Client: Which surface of the target does the binder cover?

Consultant: The target is a bacterial thioesterase superfamily protein, and the binder covers part of a helix, the neighbouring strands and several loops. All structures and binding effects here are predictions from modelled interfaces, not measurements.

Client: The target sequence is MNDSVQTLPDDQPALRLLPMPRDLNAAGDIFGGWVMSQVDVAGSIAAMRRTRSRVVTVAVNSFVFLQPITTQYLVSFYASVARVGNTSITVDVTVYAETGYENIQIKKVAEATLTYVAVGEEGQKLNIPKD

The starting minibinder, our first parent sequence, is SAEEEKKAYIQKMLAEFKEEAEEALKRYAETKDPNALAGILIFSMFLENNKKYLSEEDLKEVEEVVEFAEEVVYGAYGITPEEAREILEED

Co-folded model of the target and the binder:
Amino acid sequence: MNDSVQTLPDDQPALRLLPMPRDLNAAGDIFGGWVMSQVDVAGSIAAMRRTRSRVVTVAVNSFVFLQPITTQYLVSFYASVARVGNTSITVDVTVYAETGYENIQIKKVAEATLTYVAVGEEGQKLNIPKD
Amino acid sequence: SAEEEKKAYIQKMLAEFKEEAEEALKRYAETKDPNALAGILIFSMFLENNKKYLSEEDLKEVEEVVEFAEEVVYGAYGITPEEAREILEED
Repeated sequence: MNDSVQTLPDDQPALRLLPMPRDLNAAGDIFGGWVMSQVDVAGSIAAMRRTRSRVVTVAVNSFVFLQPITTQYLVSFYASVARVGNTSITVDVTVYAETGYENIQIKKVAEATLTYVAVGEEGQKLNIPKD
Repeated sequence: SAEEEKKAYIQKMLAEFKEEAEEALKRYAETKDPNALAGILIFSMFLENNKKYLSEEDLKEVEEVVEFAEEVVYGAYGITPEEAREILEED
């Protein structure tokens, strides 16, 4: 049994990207900074849809890199709201990488939790609508 | 050991951070675009969360980048670093 085989979440990903050559370190692996930046973008999308405002990242609550990512991986970022505060919102992001064409390999490569604040057009903090 | 592997991984990330921060600060100096610093702000927060694996000297360097990047990035949204920290304490 192939221990690396996983399936993608059923949800639509917030982002699906193919890393560019400039996103590689000297060893040919994706820079961790690239992954973190895309995780932040993915989390902000989920946050903005919930708050109906622009948001700004105020914390990286946790971030774990599970496996390296190379340039031949299609990378998908899944984001979901974990907690809604008065002016802040916490989002979970999971990251999957896919390789191959005929024998697709799917691996979970990172997971993170980030906190954003809802910000108005003039920089004021906004109360987030309750559901 | 798992602790030794974690430390080695964080040290690898620190080395990547130093490279990326240098490039981001250079781009910001050339363009004055706050977006040039957004990525290293997130990266620096990651490193601060793992500060037990960093020397005092390296942590000081990370914190200096965080301080500058926060002022620039949060400033683009019209908030201060102090306001951002208050939100984390309140919620």

Would you expect the binder substitutions Phe43 to Tyr and Tyr74 to Ser to loosen its hold?

Consultant: Yes, the predicted hold is far looser. In binder helix 2, Tyr43 keeps the target's Met36 but loses Gly33. In helix 3, Ser74 gives up Tyr74's packing on target Val56 and hydrogen bond to the Thr57 backbone. The whole binder shifts, and either substitution could be responsible.

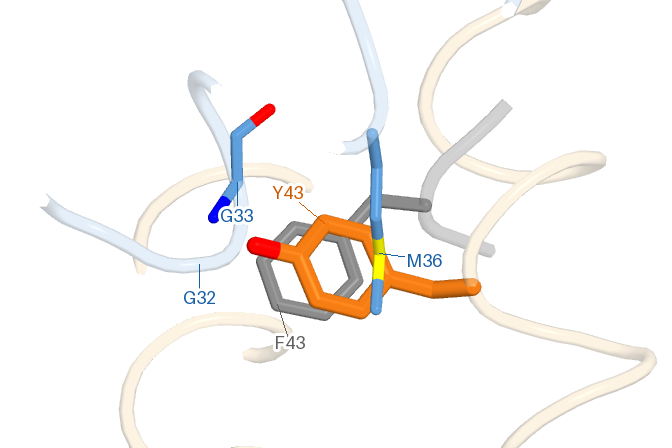
Phe43 to Tyr near target Gly32, Gly33 and Met36, with the old side chain gray, the new orange and the target's residues blue. Each close-up shows one of several predicted models, with close polar atoms joined by dashes; some don't hold up in repeat predictions, and the text doesn't count them.

Client: Is binding worse or better with Lys12 to Arg and Asp91 to Lys?

Consultant: Far worse, by prediction. Position 12 has little contact either way. The terminal Asp91, however, hydrogen-bonds to target Arg83 and the Asn86 to Ser88 backbone, whereas Lys91 only grazes Arg83. A backbone-binding carboxylate probably suits this loop better than a positive charge.

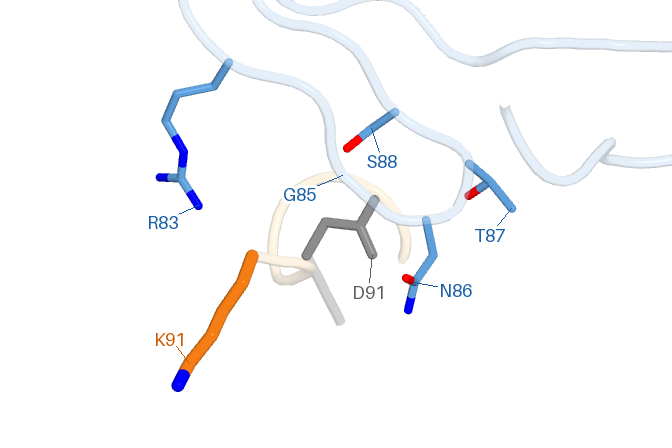
Asp91 to Lys beside target Arg83 and Gly85 to Ser88.

Client: True or false: Glu16 to Ile with Leu88 to Phe would cost binding.

Consultant: True, the predicted loss is large. In helix 1, Ile16 cannot replace Glu16's hydrogen bonds to target Asn25 and Gly32, and it leaves Phe31. In helix 4, Phe88 keeps target Val58 and Thr115 but trades Ala59 for Ser88 and Val117.

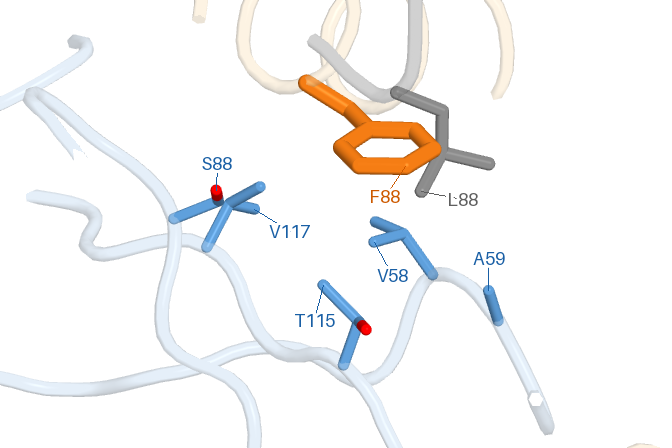
Leu88 to Phe among target Val58, Ala59, Ser88, Thr115 and Val117.

Client: Would Ile87 to Val with Leu88 to Tyr be a gain or a loss?

Consultant: Neither, in the model. Val87 moves from target Val117 and Lys125 to Ser88, and Tyr88 exchanges leucine's packing for a backbone hydrogen bond to that serine. A new backbone bond between binder Tyr77 and target Gly123 may compensate.

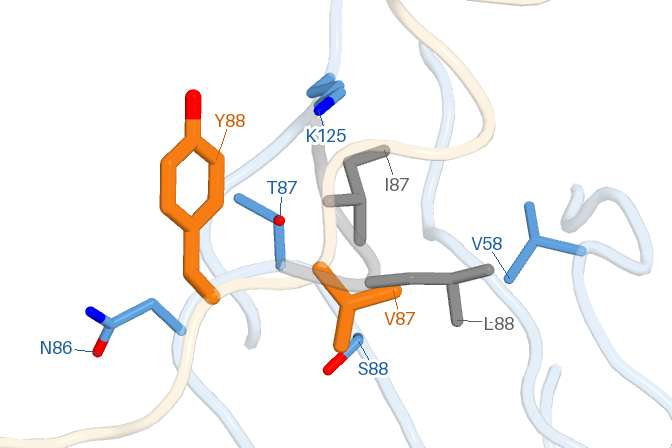
Leu88 to Tyr and Ile87 to Val near target Val58, Asn86 to Ser88 and Lys125, with the old binder laid onto the new pose.

Client: State whether Tyr74 to Arg with Asp91 to His is favourable for binding.

Consultant: It is predicted to be strongly unfavourable. Arg74 finds no stable partner, His91 abandons the target loop for Asn61, and the binder changes position.

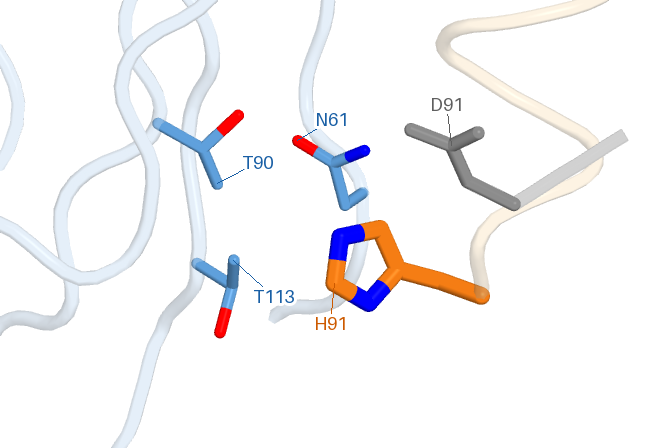
Asp91 to His near target Asn61, Thr90 and Thr113, with the old binder laid onto the new pose.

Client: Is Glu19 to Phe with Gly78 to Asn expected to increase affinity?

Consultant: No real change is expected. Phe19 loses a faint contact with target Phe31. Asn78, in a binder loop, reaches the target's Glu121 backbone and Glu122, but binder Ala84 leaves target Val58, perhaps cancelling any benefit.

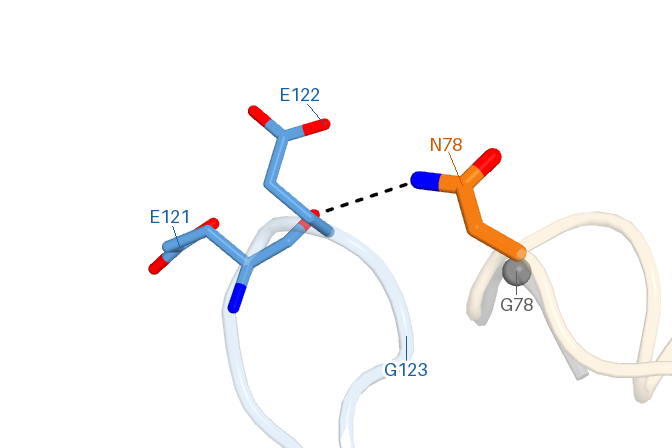
Gly78 to Asn beside target Glu121, Glu122 and Gly123.

Client: Would you expect Met13 to Tyr with Asp91 to Phe to loosen the hold?

Consultant: Yes, the modelled hold is much weaker. Tyr13 rests on target Gly32 as methionine does. Phe91 lies against target Arg83 and Thr90 without aspartate's hydrogen bonds, and binder Ala84 and Leu88 both leave target Val58.

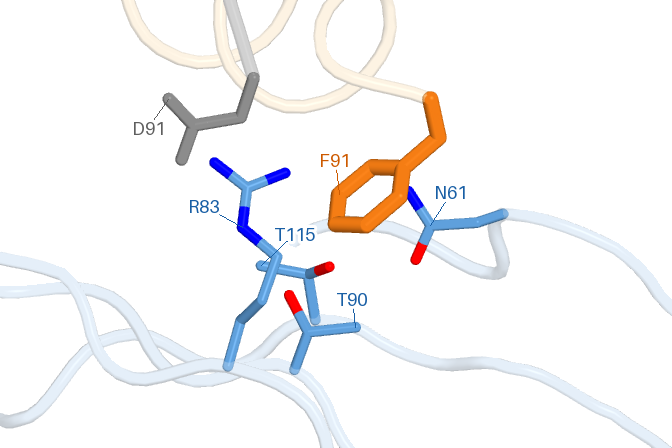
Asp91 to Phe near target Asn61, Arg83, Thr90 and Thr115, with the old binder laid onto the new pose.

Client: Is binding worse or better with Glu20 to Asp and Glu86 to Asp?

Consultant: Neither; predicted binding is about the same. Both keep their charge, position 20 only brushes the target around Gly33, and position 86 has no lasting contact in either form.

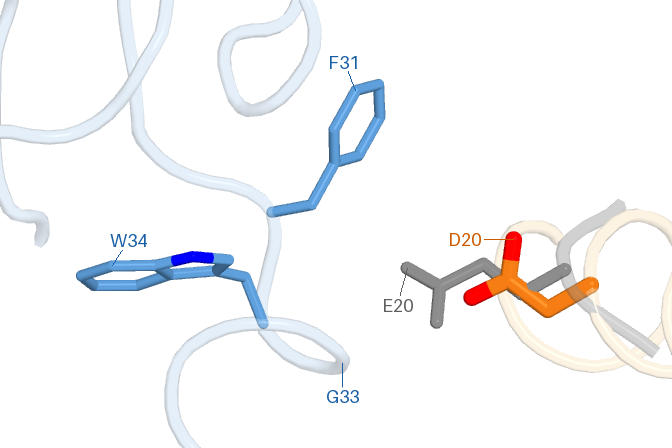
Glu20 to Asp near target Phe31, Gly33 and Trp34.

Client: True or false: Glu19 to Tyr with Ala84 to Gln would cost binding.

Consultant: True, much binding is predicted to go. Tyr19 settles on target Phe31, which binder Glu16 loses, while Gln84 drops alanine's contact with target Val58 and the binder shifts. Glutamine may be too large or polar there, though its effect isn't isolated.

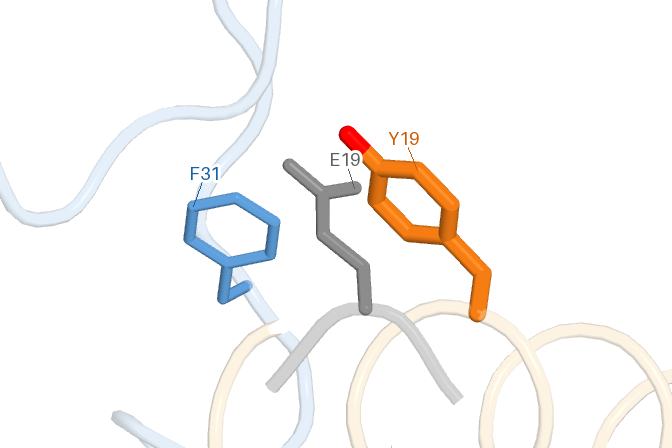
Glu19 to Tyr beside target Phe31.

Client: Would Glu20 to Asp with Asp91 to Gly be a gain or a loss?

Consultant: A large predicted loss. Asp20 appears harmless in the earlier mutant, which points to Gly91. With no side chain, it forfeits the loop hydrogen bonds and only skims target Ser88 and Thr115.

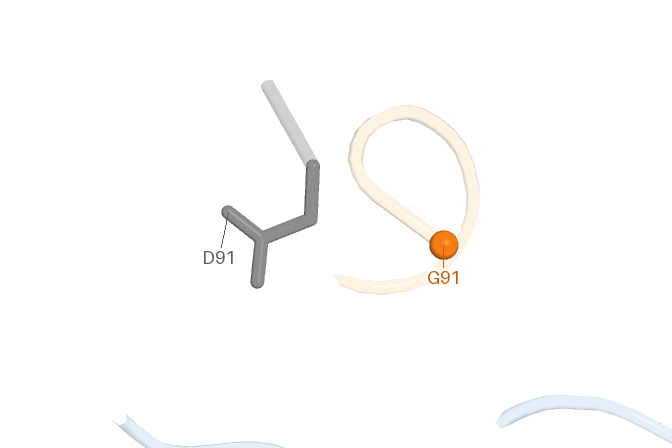
Asp91 to Gly, with the old binder laid onto the new pose and no target residue close enough to draw.

Client: State whether Met45 to Tyr with Tyr77 to Asn is favourable.

Consultant: It looks neutral in the prediction. Tyr45, in helix 2, keeps target Val60 but loses Ala59. Asn77, in helix 3, still touches target Val56 and hydrogen-bonds to Arg54 instead of packing on it, apparently a fair exchange.

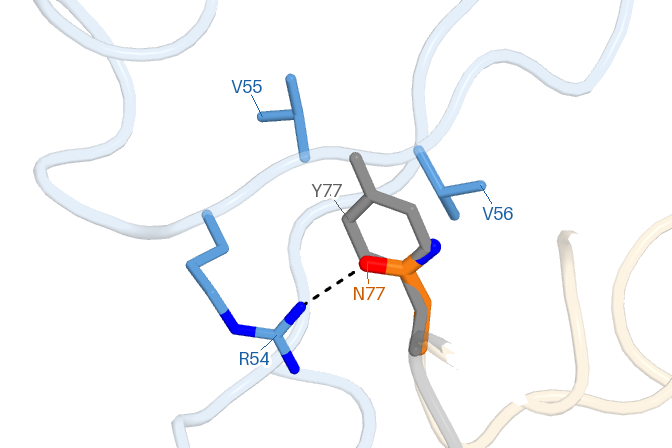
Tyr77 to Asn beside target Arg54, Val55 and Val56.

Client: Is Glu19 to Ala with Ile87 to Ala expected to increase affinity?

Consultant: Yes, an increase is expected. Ala19 sheds only a marginal contact. Ala87 keeps target Val117 but releases Lys125, which now hydrogen-bonds to the binder's Glu83 backbone and forms a salt bridge with Glu86. Binder Ile79 also reaches target Val119. The smaller residue at 87 may make room for this, though the credit belongs to the pair. This mutant becomes the parent sequence.

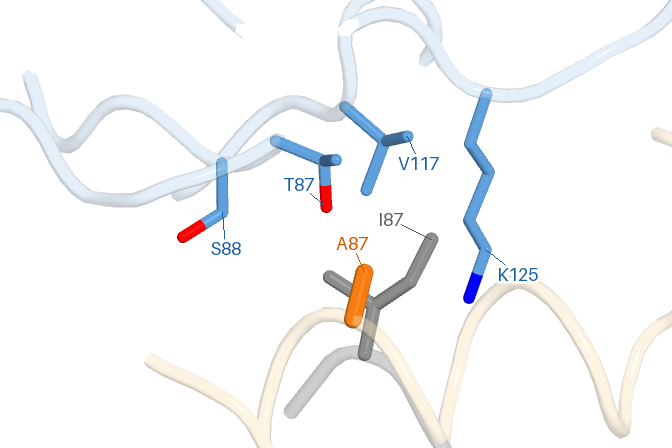
Ile87 to Ala near target Thr87, Ser88, Val117 and Lys125.

Client: Would you expect Lys12 to Tyr with Phe46 to Tyr to loosen the hold?

Consultant: No, the computed hold is essentially unchanged. Tyr12 adds a hydrogen bond to target Asn25, to no evident benefit. Tyr46 preserves the ring's packing against target Met36, Phe63 and Phe65.

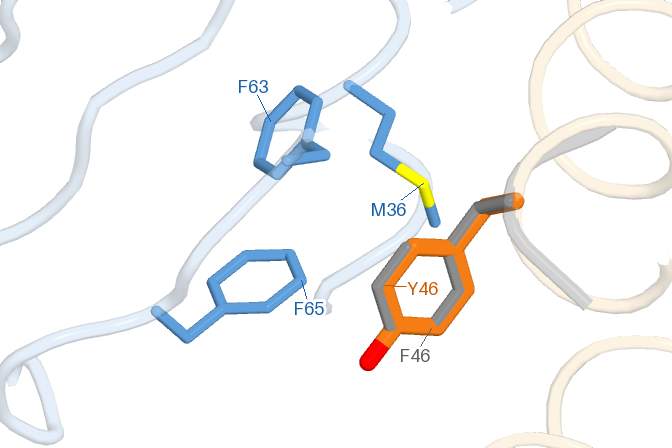
Phe46 to Tyr against target Met36, Phe63 and Phe65.

Client: Is binding worse or better with Tyr9 to Arg and Tyr77 to Gly?

Consultant: Much worse, the model says. Arg9 loses the aromatic contact with target Phe65. Gly77 keeps a backbone hydrogen bond to target Arg54 but has no side chain to cover it or Val56. Both losses may matter.

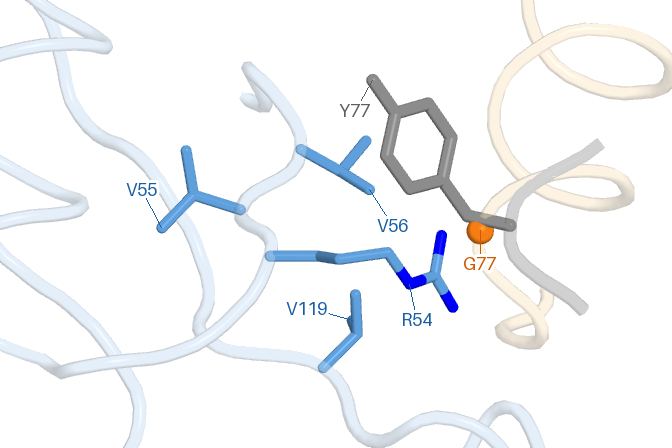
Tyr77 to Gly near target Arg54, Val55, Val56 and Val119.

Client: True or false: Val66 to Leu with Tyr74 to Trp would cost binding.

Consultant: False; it is predicted to gain binding. Position 66 makes no steady target contact before or after. Trp74 leaves target Val56 but keeps Val58 and the Thr57 backbone bond, while binder Ile42 gains target Val60, and Ile79 and Glu83 close against target Lys125. A ring that donates a hydrogen bond seems to suit this strand, though Leu66 could help indirectly. This is the new parent sequence.

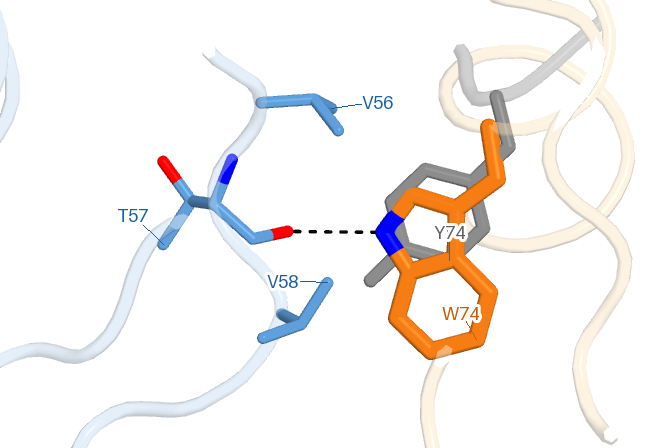
Tyr74 to Trp along target Val56, Thr57 and Val58.

Client: Would Glu20 to Asn with Phe43 to Trp be a gain or a loss?

Consultant: A predicted loss. Asn20 gives up a slight touch on target Gly33. Trp43 retains Gly33 and Met36, but binder Ile42 loses Met36. These modest changes don't clearly explain the result.

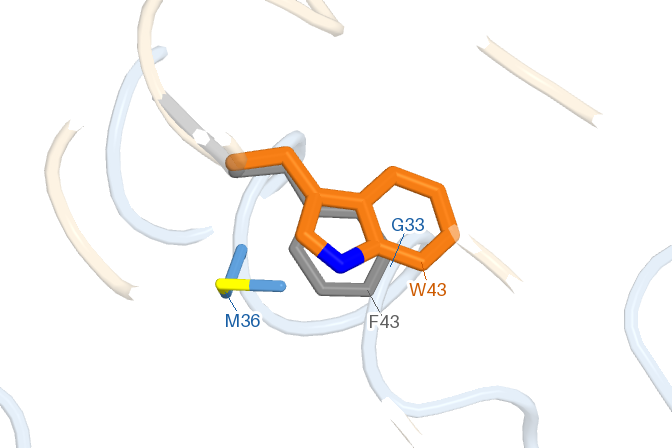
Phe43 to Trp against target Gly33 and Met36.

Client: Which design comes out best, and what does this target want?

Consultant: The best predicted binder carries Ala19, Leu66, Trp74 and Ala87: SAEEEKKAYIQKMLAEFKAEAEEALKRYAETKDPNALAGILIFSMFLENNKKYLSEEDLKEVEEVLEFAEEVVWGAYGITPEEAREALEED

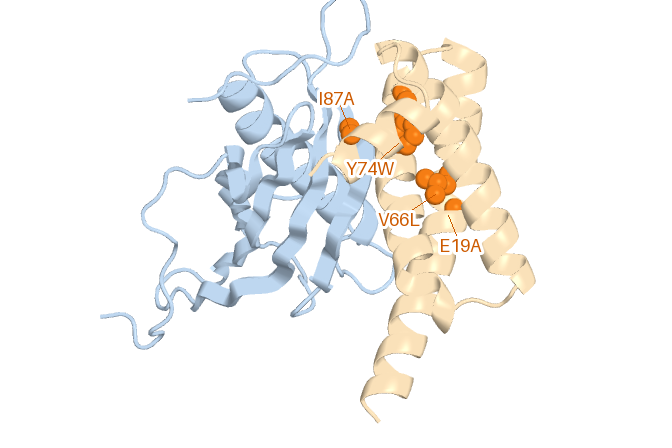
The final complex, target pale blue and binder pale orange, with side chains that differ from the start as orange spheres.

Consultant: The predictions favour a hydrophobic centre, with binder Ile42, Phe43, Met45 and an aromatic at 46 covering target Met36, Val60 and Phe63, and Tyr9 on Phe65. Along the target's Val56 to Ala59 strand, they favour a hydrogen-bonding ring at 74, tyrosine or asparagine at 77, and Ala84 and Leu88.

At the edges, they favour Glu16 on the target's Gly32 backbone, a small residue at 87 with Glu86 pairing with target Lys125, and above all Asp91 at the loop near target Arg83. Avoid replacing that aspartate, since every such mutant fares far worse. Be wary too of losing the rings at 9 and 74, putting glycine at 77, or enlarging 43 or 84, although each of those comes paired with another substitution.